Biochemist: The target is an ASCH domain-containing protein from the TACK group, possibly just one domain of it, and the binder is a 66-residue minibinder.

Target: MQKKLKFKGKYKEALISGRKKTTLRLSTELKPGDIVILEAGEEELGEAVIERVLDIRIEELTDKHAAEDGFSSKAELLRELKSIYGSSVLREGTRLKLIKFELRKGEVGEK

Starting binder: MEERLKEFKKYFFKLVGDNPTREDRQNYEIMKAAVKEMTPEEFEESIEVLKRLIKEADFGGAKFSN

Folding the sequences together gives this model.
Amino acid sequence: MQKKLKFKGKYKEALISGRKKTTLRLSTELKPGDIVILEAGEEELGEAVIERVLDIRIEELTDKHAAEDGFSSKAELLRELKSIYGSSVLREGTRLKLIKFELRKGEVGEK
Amino acid sequence: MEERLKEFKKYFFKLVGDNPTREDRQNYEIMKAAVKEMTPEEFEESIEVLKRLIKEADFGGAKFSN
Repeated sequence: MQKKLKFKGKYKEALISGRKKTTLRLSTELKPGDIVILEAGEEELGEAVIERVLDIRIEELTDKHAAEDGFSSKAELLRELKSIYGSSVLREGTRLKLIKFELRKGEVGEK
Repeated sequence: MEERLKEFKKYFFKLVGDNPTREDRQNYEIMKAAVKEMTPEEFEESIEVLKRLIKEADFGGAKFSN
């Protein structure tokens, strides 16, 4: 079955607009070339291609990474990660998977 | 403390699966150090986070939303 890449509903507009083109996850089985359904809240947004899966340490995150993840700053990104994974994720050396994806063109957000 | 570390280990490796990677094991050691510094209340919250993440990982693909 086709895999889903799920997001909180609040990210819907950023995903559709392309402002959010990455996600940071603790672990993943996704690989470059995989095709997934993006879902924000309970809404399917369409198909996306996984372009890249990188291993990155928490202390290597920058404002640029935050912007590509849909945040205004590194501080905002880190606050969200803490909210999702607990404060231990912020400890130096913690590794995350940086997943870059591209939502396919066409009738994105079919609703 | 020893009971809490044992409980944390159980849920952490349940989350990352049957074949933990080197990165998973590195994360385990880092997060274990954080557990040693937690109050009882913080620890219980961390376990509830792990339980939620384990339940959410059954959707395939990436294991958590952000």

Where do they meet?

Structural biologist: Around the target's Ile84 to Arg95 stretch and residues near its Arg25. Binder helix 2 lies against Arg91 and Arg95, helix 3 against Tyr85, and the tail against Arg25. All structures and binding effects here are model predictions, not laboratory measurements.

Biochemist: What comes of the binder swaps methionine 31 to arginine, leucine 53 to proline and phenylalanine 59 to leucine?

Structural biologist: A predicted loss, with no reliable pose. Met31 originally grazes target Val89, Phe59 grazes Lys6, and Leu53 rests on Tyr85. Proline may disrupt helix 3, though the swaps aren't separable.

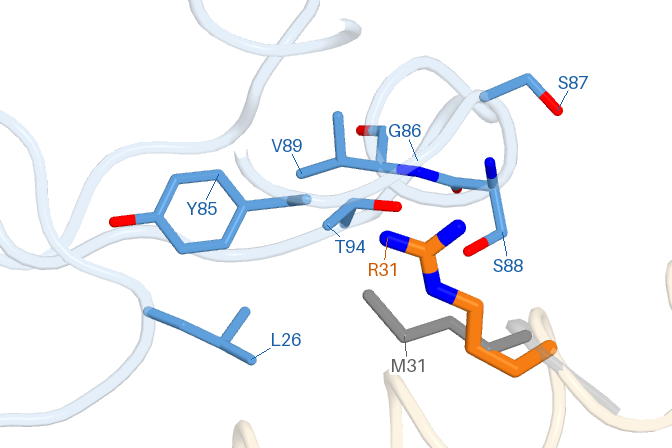
Methionine 31 to arginine, overlaid on the earlier pose near target Ser88 and Val89, with the old side chain gray, the new orange and the target blue. Here and below, any dashes link polar atoms that lie close in one sampled model; the description keeps to bonds found in a majority of the models.

Biochemist: And asparagine 27 to tyrosine, alanine 34 to aspartate and alanine 62 to asparagine?

Structural biologist: Predicted binding is reduced, and placement is uncertain. In helix 2, Asn27 normally hydrogen-bonds to the target's Arg95 backbone and Ala34 packs against Arg91; bulk or charge may fit poorly there. The tail's Ala62 has only glancing contacts.

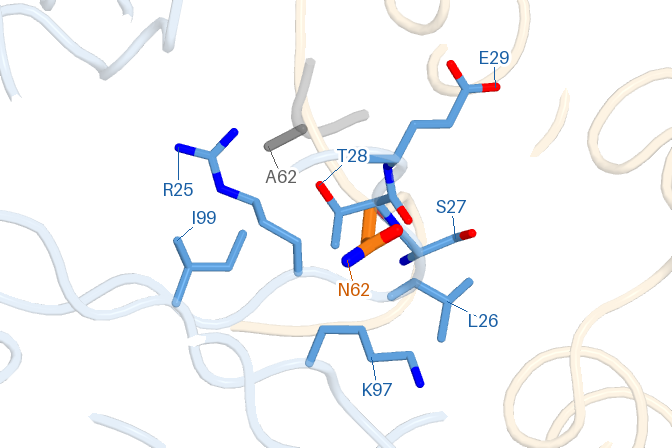
Alanine 62 to asparagine, overlaid on the earlier pose near target Arg25 and Ser27.

Biochemist: Glycine 61 to threonine?

Structural biologist: Predicted binding is essentially unchanged. This tail position skims target Lys4 either way, losing only faint contact with Thr28 and Glu29.

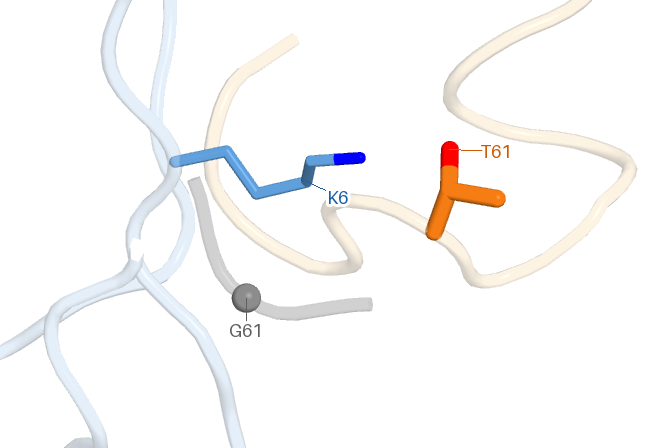
Glycine 61 to threonine near target Lys6, with the old binder overlaid on the new pose.

Biochemist: What about glutamate 23 to lysine, phenylalanine 64 to methionine and asparagine 66 to aspartate?

Structural biologist: The mutant ranks lower, without a dependable pose. Lysine could relieve repulsion from target Asp55, but puts positive charge near Arg95. The tail swaps may also disturb Phe64's packing on target Arg25, Leu26 and Tyr85, and Asn66's hydrogen bonds to Lys20 and Thr23.

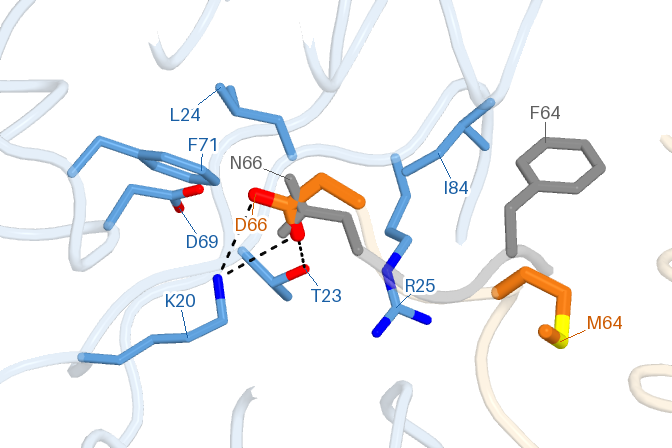
Asparagine 66 to aspartate and phenylalanine 64 to methionine near target Lys20, Thr23 and Arg25.

Biochemist: Glycine 61 to serine?

Structural biologist: It ranks about level. Serine just brushes target Lys4, and a new backbone hydrogen bond from binder Asn66 to Lys20 brings no evident benefit.

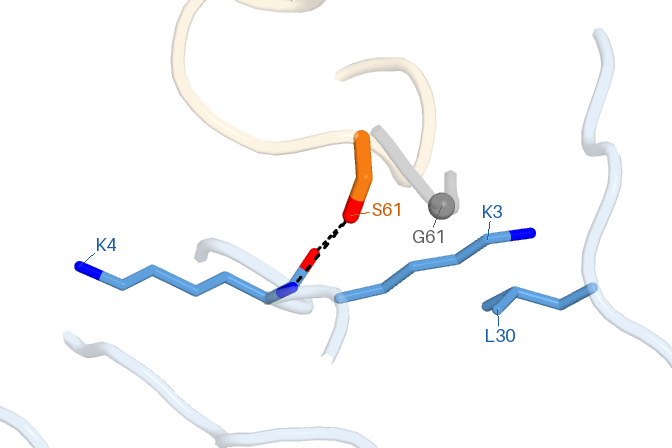
Glycine 61 to serine near target Lys4 and Leu30.

Biochemist: Methionine 31 to glutamine, valine 49 to phenylalanine and phenylalanine 59 to aspartate?

Structural biologist: Together they give a predicted loss and no trustworthy pose. Val49, in helix 3, sits against target Tyr85, where a ring might be crowded. The other swaps make lightly contacting hydrophobic positions polar, which could also matter.

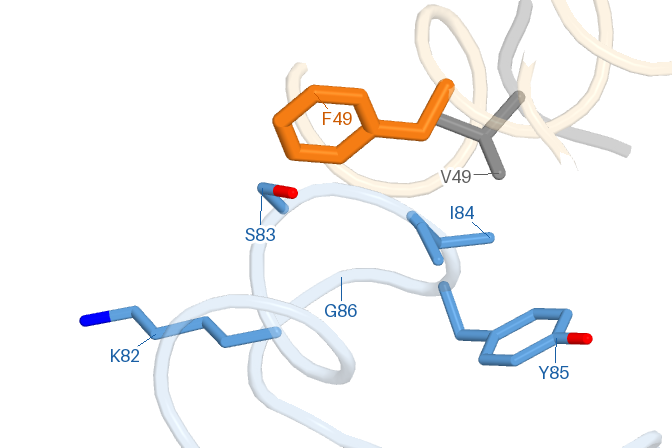
Valine 49 to phenylalanine near target Ile84 and Tyr85.

Biochemist: And valine 49 to alanine?

Structural biologist: A large predicted gain, making this the current lead. Alanine only skims target Ser83 to Gly86, but binder Leu15 now packs on Tyr85, and Ile30 and Met31 on Thr94. Binder Gln26 loses its hydrogen bond to Arg95. The smaller side chain probably lets the helices settle better against the target.

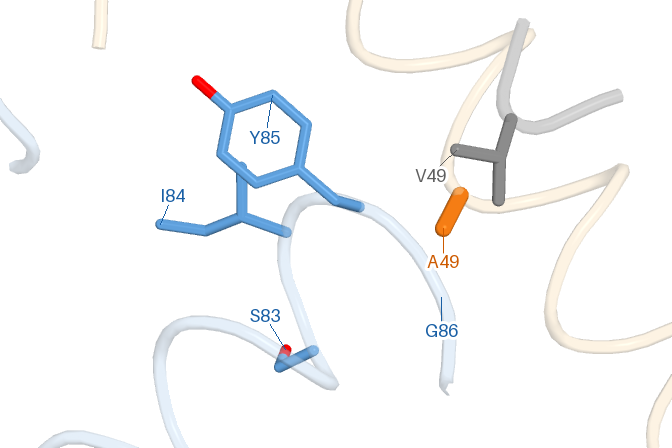
Valine 49 to alanine beside target Ser83 to Gly86.

Biochemist: How about aspartate 18 to asparagine, aspartate 58 to lysine and phenylalanine 59 to asparagine?

Structural biologist: That ranks below the current lead. Loop position 18 and helix 3 position 58 make no lasting contact before or after. Position 59 loses its slight touch on target Lys6, while Ala49 gains packing on Tyr85. Contacts explain little, though added positive charge may suit this basic surface poorly.

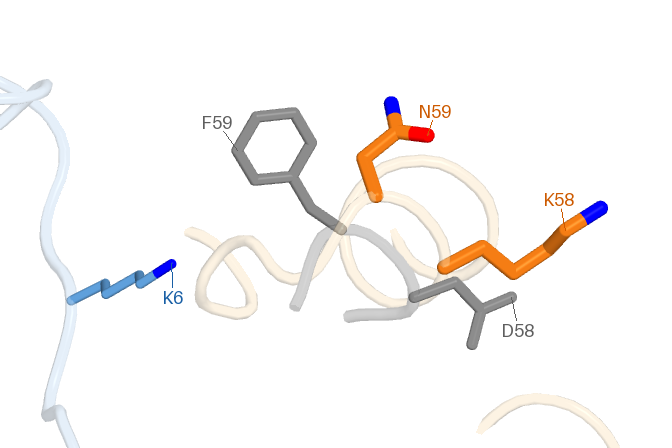
Phenylalanine 59 to asparagine and aspartate 58 to lysine near target Lys6.

Biochemist: Asparagine 27 to threonine, serine 65 to alanine and asparagine 66 to glutamine?

Structural biologist: Predicted binding is sharply reduced. Thr27 keeps the bond to target Arg95's backbone but loses the packing, and binder Leu15 shifts from Tyr85 to Leu26. In the tail, Ala65 still grazes Arg25, while Gln66 gains a backbone hydrogen bond to it and packs on Ile84. Those additions apparently don't compensate.

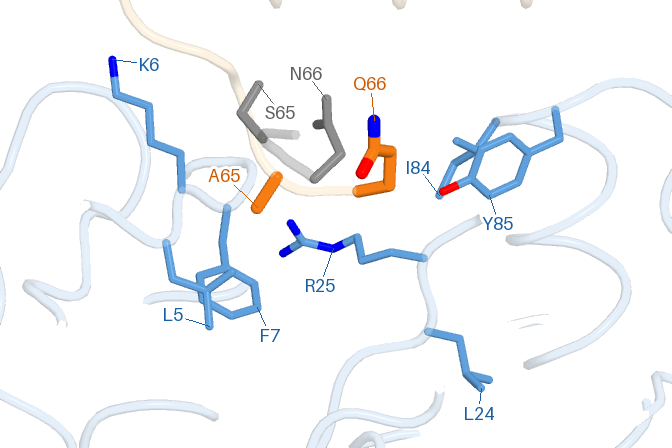
Asparagine 66 to glutamine and serine 65 to alanine near target Arg25 and Ile84.

Biochemist: Valine 16 to phenylalanine, isoleucine 30 to glycine and asparagine 66 to tyrosine?

Structural biologist: A large predicted loss, with the pose unresolved. Glycine removes the side chain lying across target Arg91, Gly93 and Thr94, and may loosen helix 2. That is a plausible cause, but the new rings, at lightly touching positions in helix 1 and the tail, could contribute.

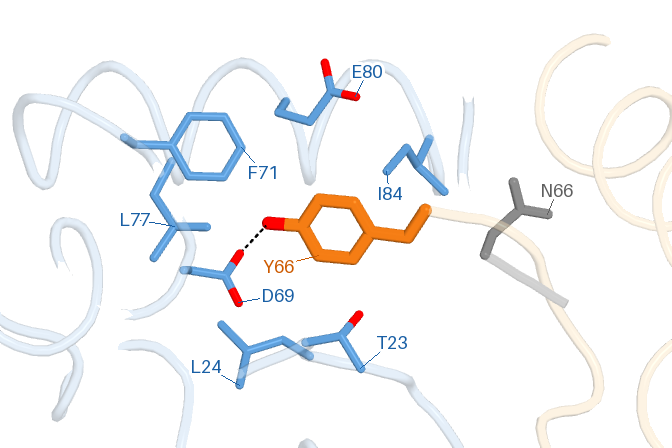
Asparagine 66 to tyrosine near target Thr23, Leu24 and Phe71.

Biochemist: The binder's own arginine 25 to tyrosine?

Structural biologist: No real change in rank. Neither side chain at this helix 2 position keeps contact with the target.

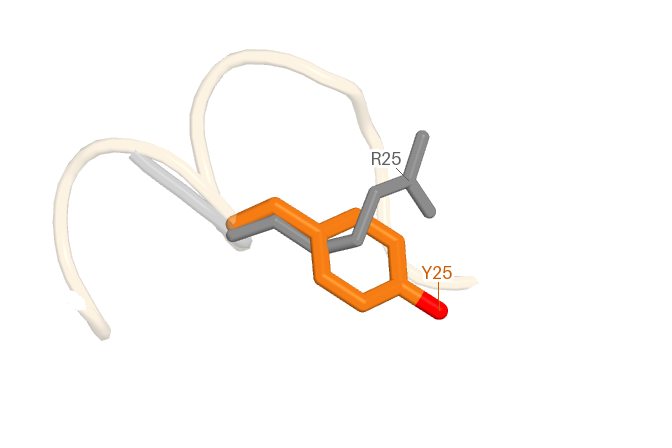
Arginine 25 to tyrosine, with no target residue close enough to draw.

Biochemist: Alanine 49 to serine?

Structural biologist: Predicted binding holds steady. The hydroxyl hydrogen-bonds to target Ser83's backbone, while binder Ile30 loses its packing on Thr94. Small size seems more important here than polarity.

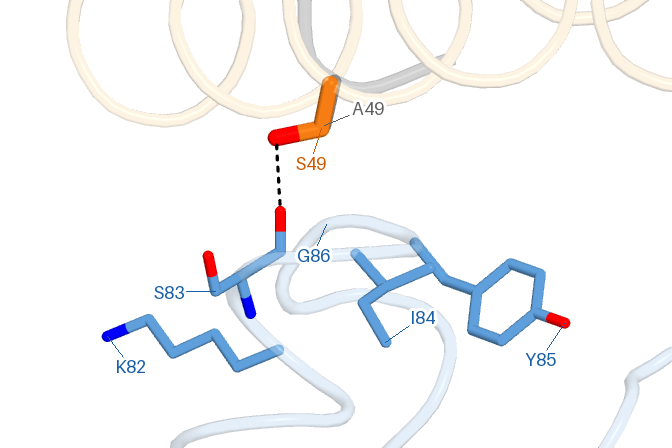
Alanine 49 to serine beside target Ser83 and Tyr85.

Biochemist: Leucine 15 to tyrosine, alanine 33 to lysine and phenylalanine 64 to asparagine?

Structural biologist: This mutant ranks far lower. In helix 1, Tyr15 rests on target Leu26 instead of Tyr85. Lys33 presses against the like-charged Arg91, and position 64 still only brushes Arg25. Binder Gln26 regains its Arg95 bond and Ala49 packs on Tyr85, but Ile30 and Met31 lose their packing on Thr94, and Ser46 its bond to Ser87's backbone. Those losses may dominate.

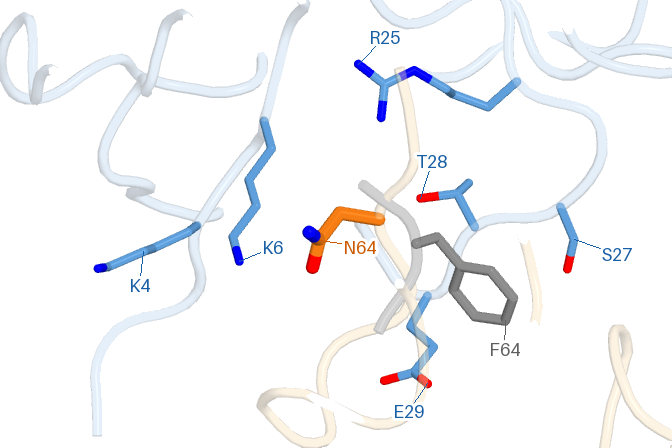
Phenylalanine 64 to asparagine near target Lys4, Lys6 and Arg25.

Biochemist: Alanine 33 to glycine?

Structural biologist: It's neutral in the predictions. Both residues merely graze target Arg91 from helix 2, so the methyl group seems dispensable.

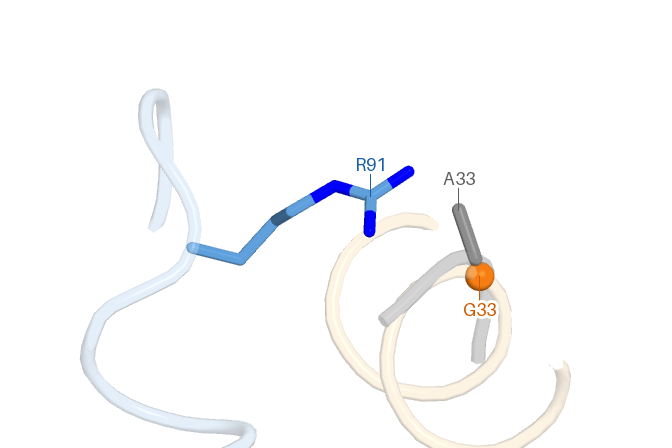
Alanine 33 to glycine near target Arg91.

Biochemist: Phenylalanine 8 to tryptophan, leucine 15 to glutamine and asparagine 66 to aspartate?

Structural biologist: Predicted binding drops steeply, and no convincing pose emerges. Glutamine replaces a hydrophobic contact with target Tyr85, and tryptophan enlarges a helix 1 residue skimming Ser88. Either might upset the fit, as might the tail's extra charge.

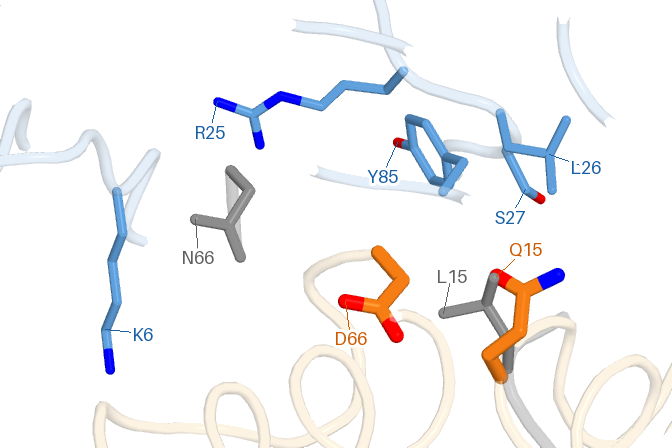
Asparagine 66 to aspartate and leucine 15 to glutamine, overlaid on the earlier pose near target Arg25, Leu26 and Tyr85.

Biochemist: Alanine 33 to asparagine, proline 40 to aspartate and serine 46 to glutamine?

Structural biologist: Predicted binding is improved, so this becomes the current lead. In helix 3, Ser46 hydrogen-bonds to target Ser87's backbone. The longer Gln46 reaches the backbones of Tyr85, Ser87 and Ser88, also bonds to Ser88's side chain, and packs on Gly86. Binder Leu15 and Leu50 lose their packing on Tyr85. Asn33 only grazes Arg91 and position 40 stays clear, so glutamine is the likeliest contributor, though it isn't tested alone.

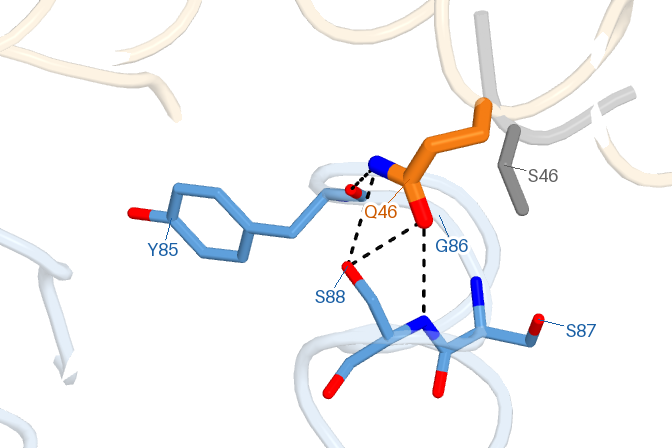
Serine 46 to glutamine beside target Tyr85 to Ser88.

Biochemist: Which design is best overall?

Structural biologist: That one, carrying Asn33, Asp40, Gln46 and Ala49. It ranks far above the start, with a confidently predicted interface.

Final binder: MEERLKEFKKYFFKLVGDNPTREDRQNYEIMKNAVKEMTDEEFEEQIEALKRLIKEADFGGAKFSN

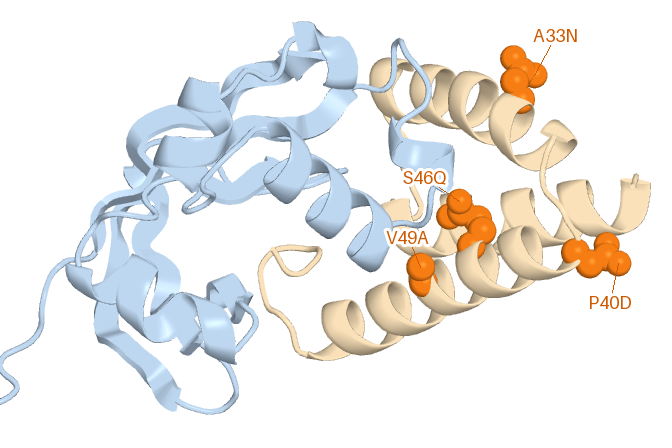
The final complex, with the target pale blue, the binder pale orange and side chains differing from the start as orange spheres.

Biochemist: So what does this target want?

Structural biologist: The predictions favor a small residue, alanine or serine, at binder position 49, the clearest lesson from single swaps. Nearby, they favor hydrophobic Leu53 against target Ile84 and Tyr85, with Gln46 and Arg52 hydrogen-bonding to exposed backbone. On helix 2, nonpolar Ile30, Met31 and Ala34 cover the target's Ser88 to Thr94 stretch, Asn27 bonds to Arg95's backbone, and acidic Glu23 and Glu37 pair with Lys97 and Arg91. Binder positions 25 and 61 tolerate the swaps tried.

The predictions argue against bulk at 49 and, more tentatively because the swaps come in groups, against proline at 53, glycine at 30, polar replacements at 15 and extra positive charge facing the target's arginines.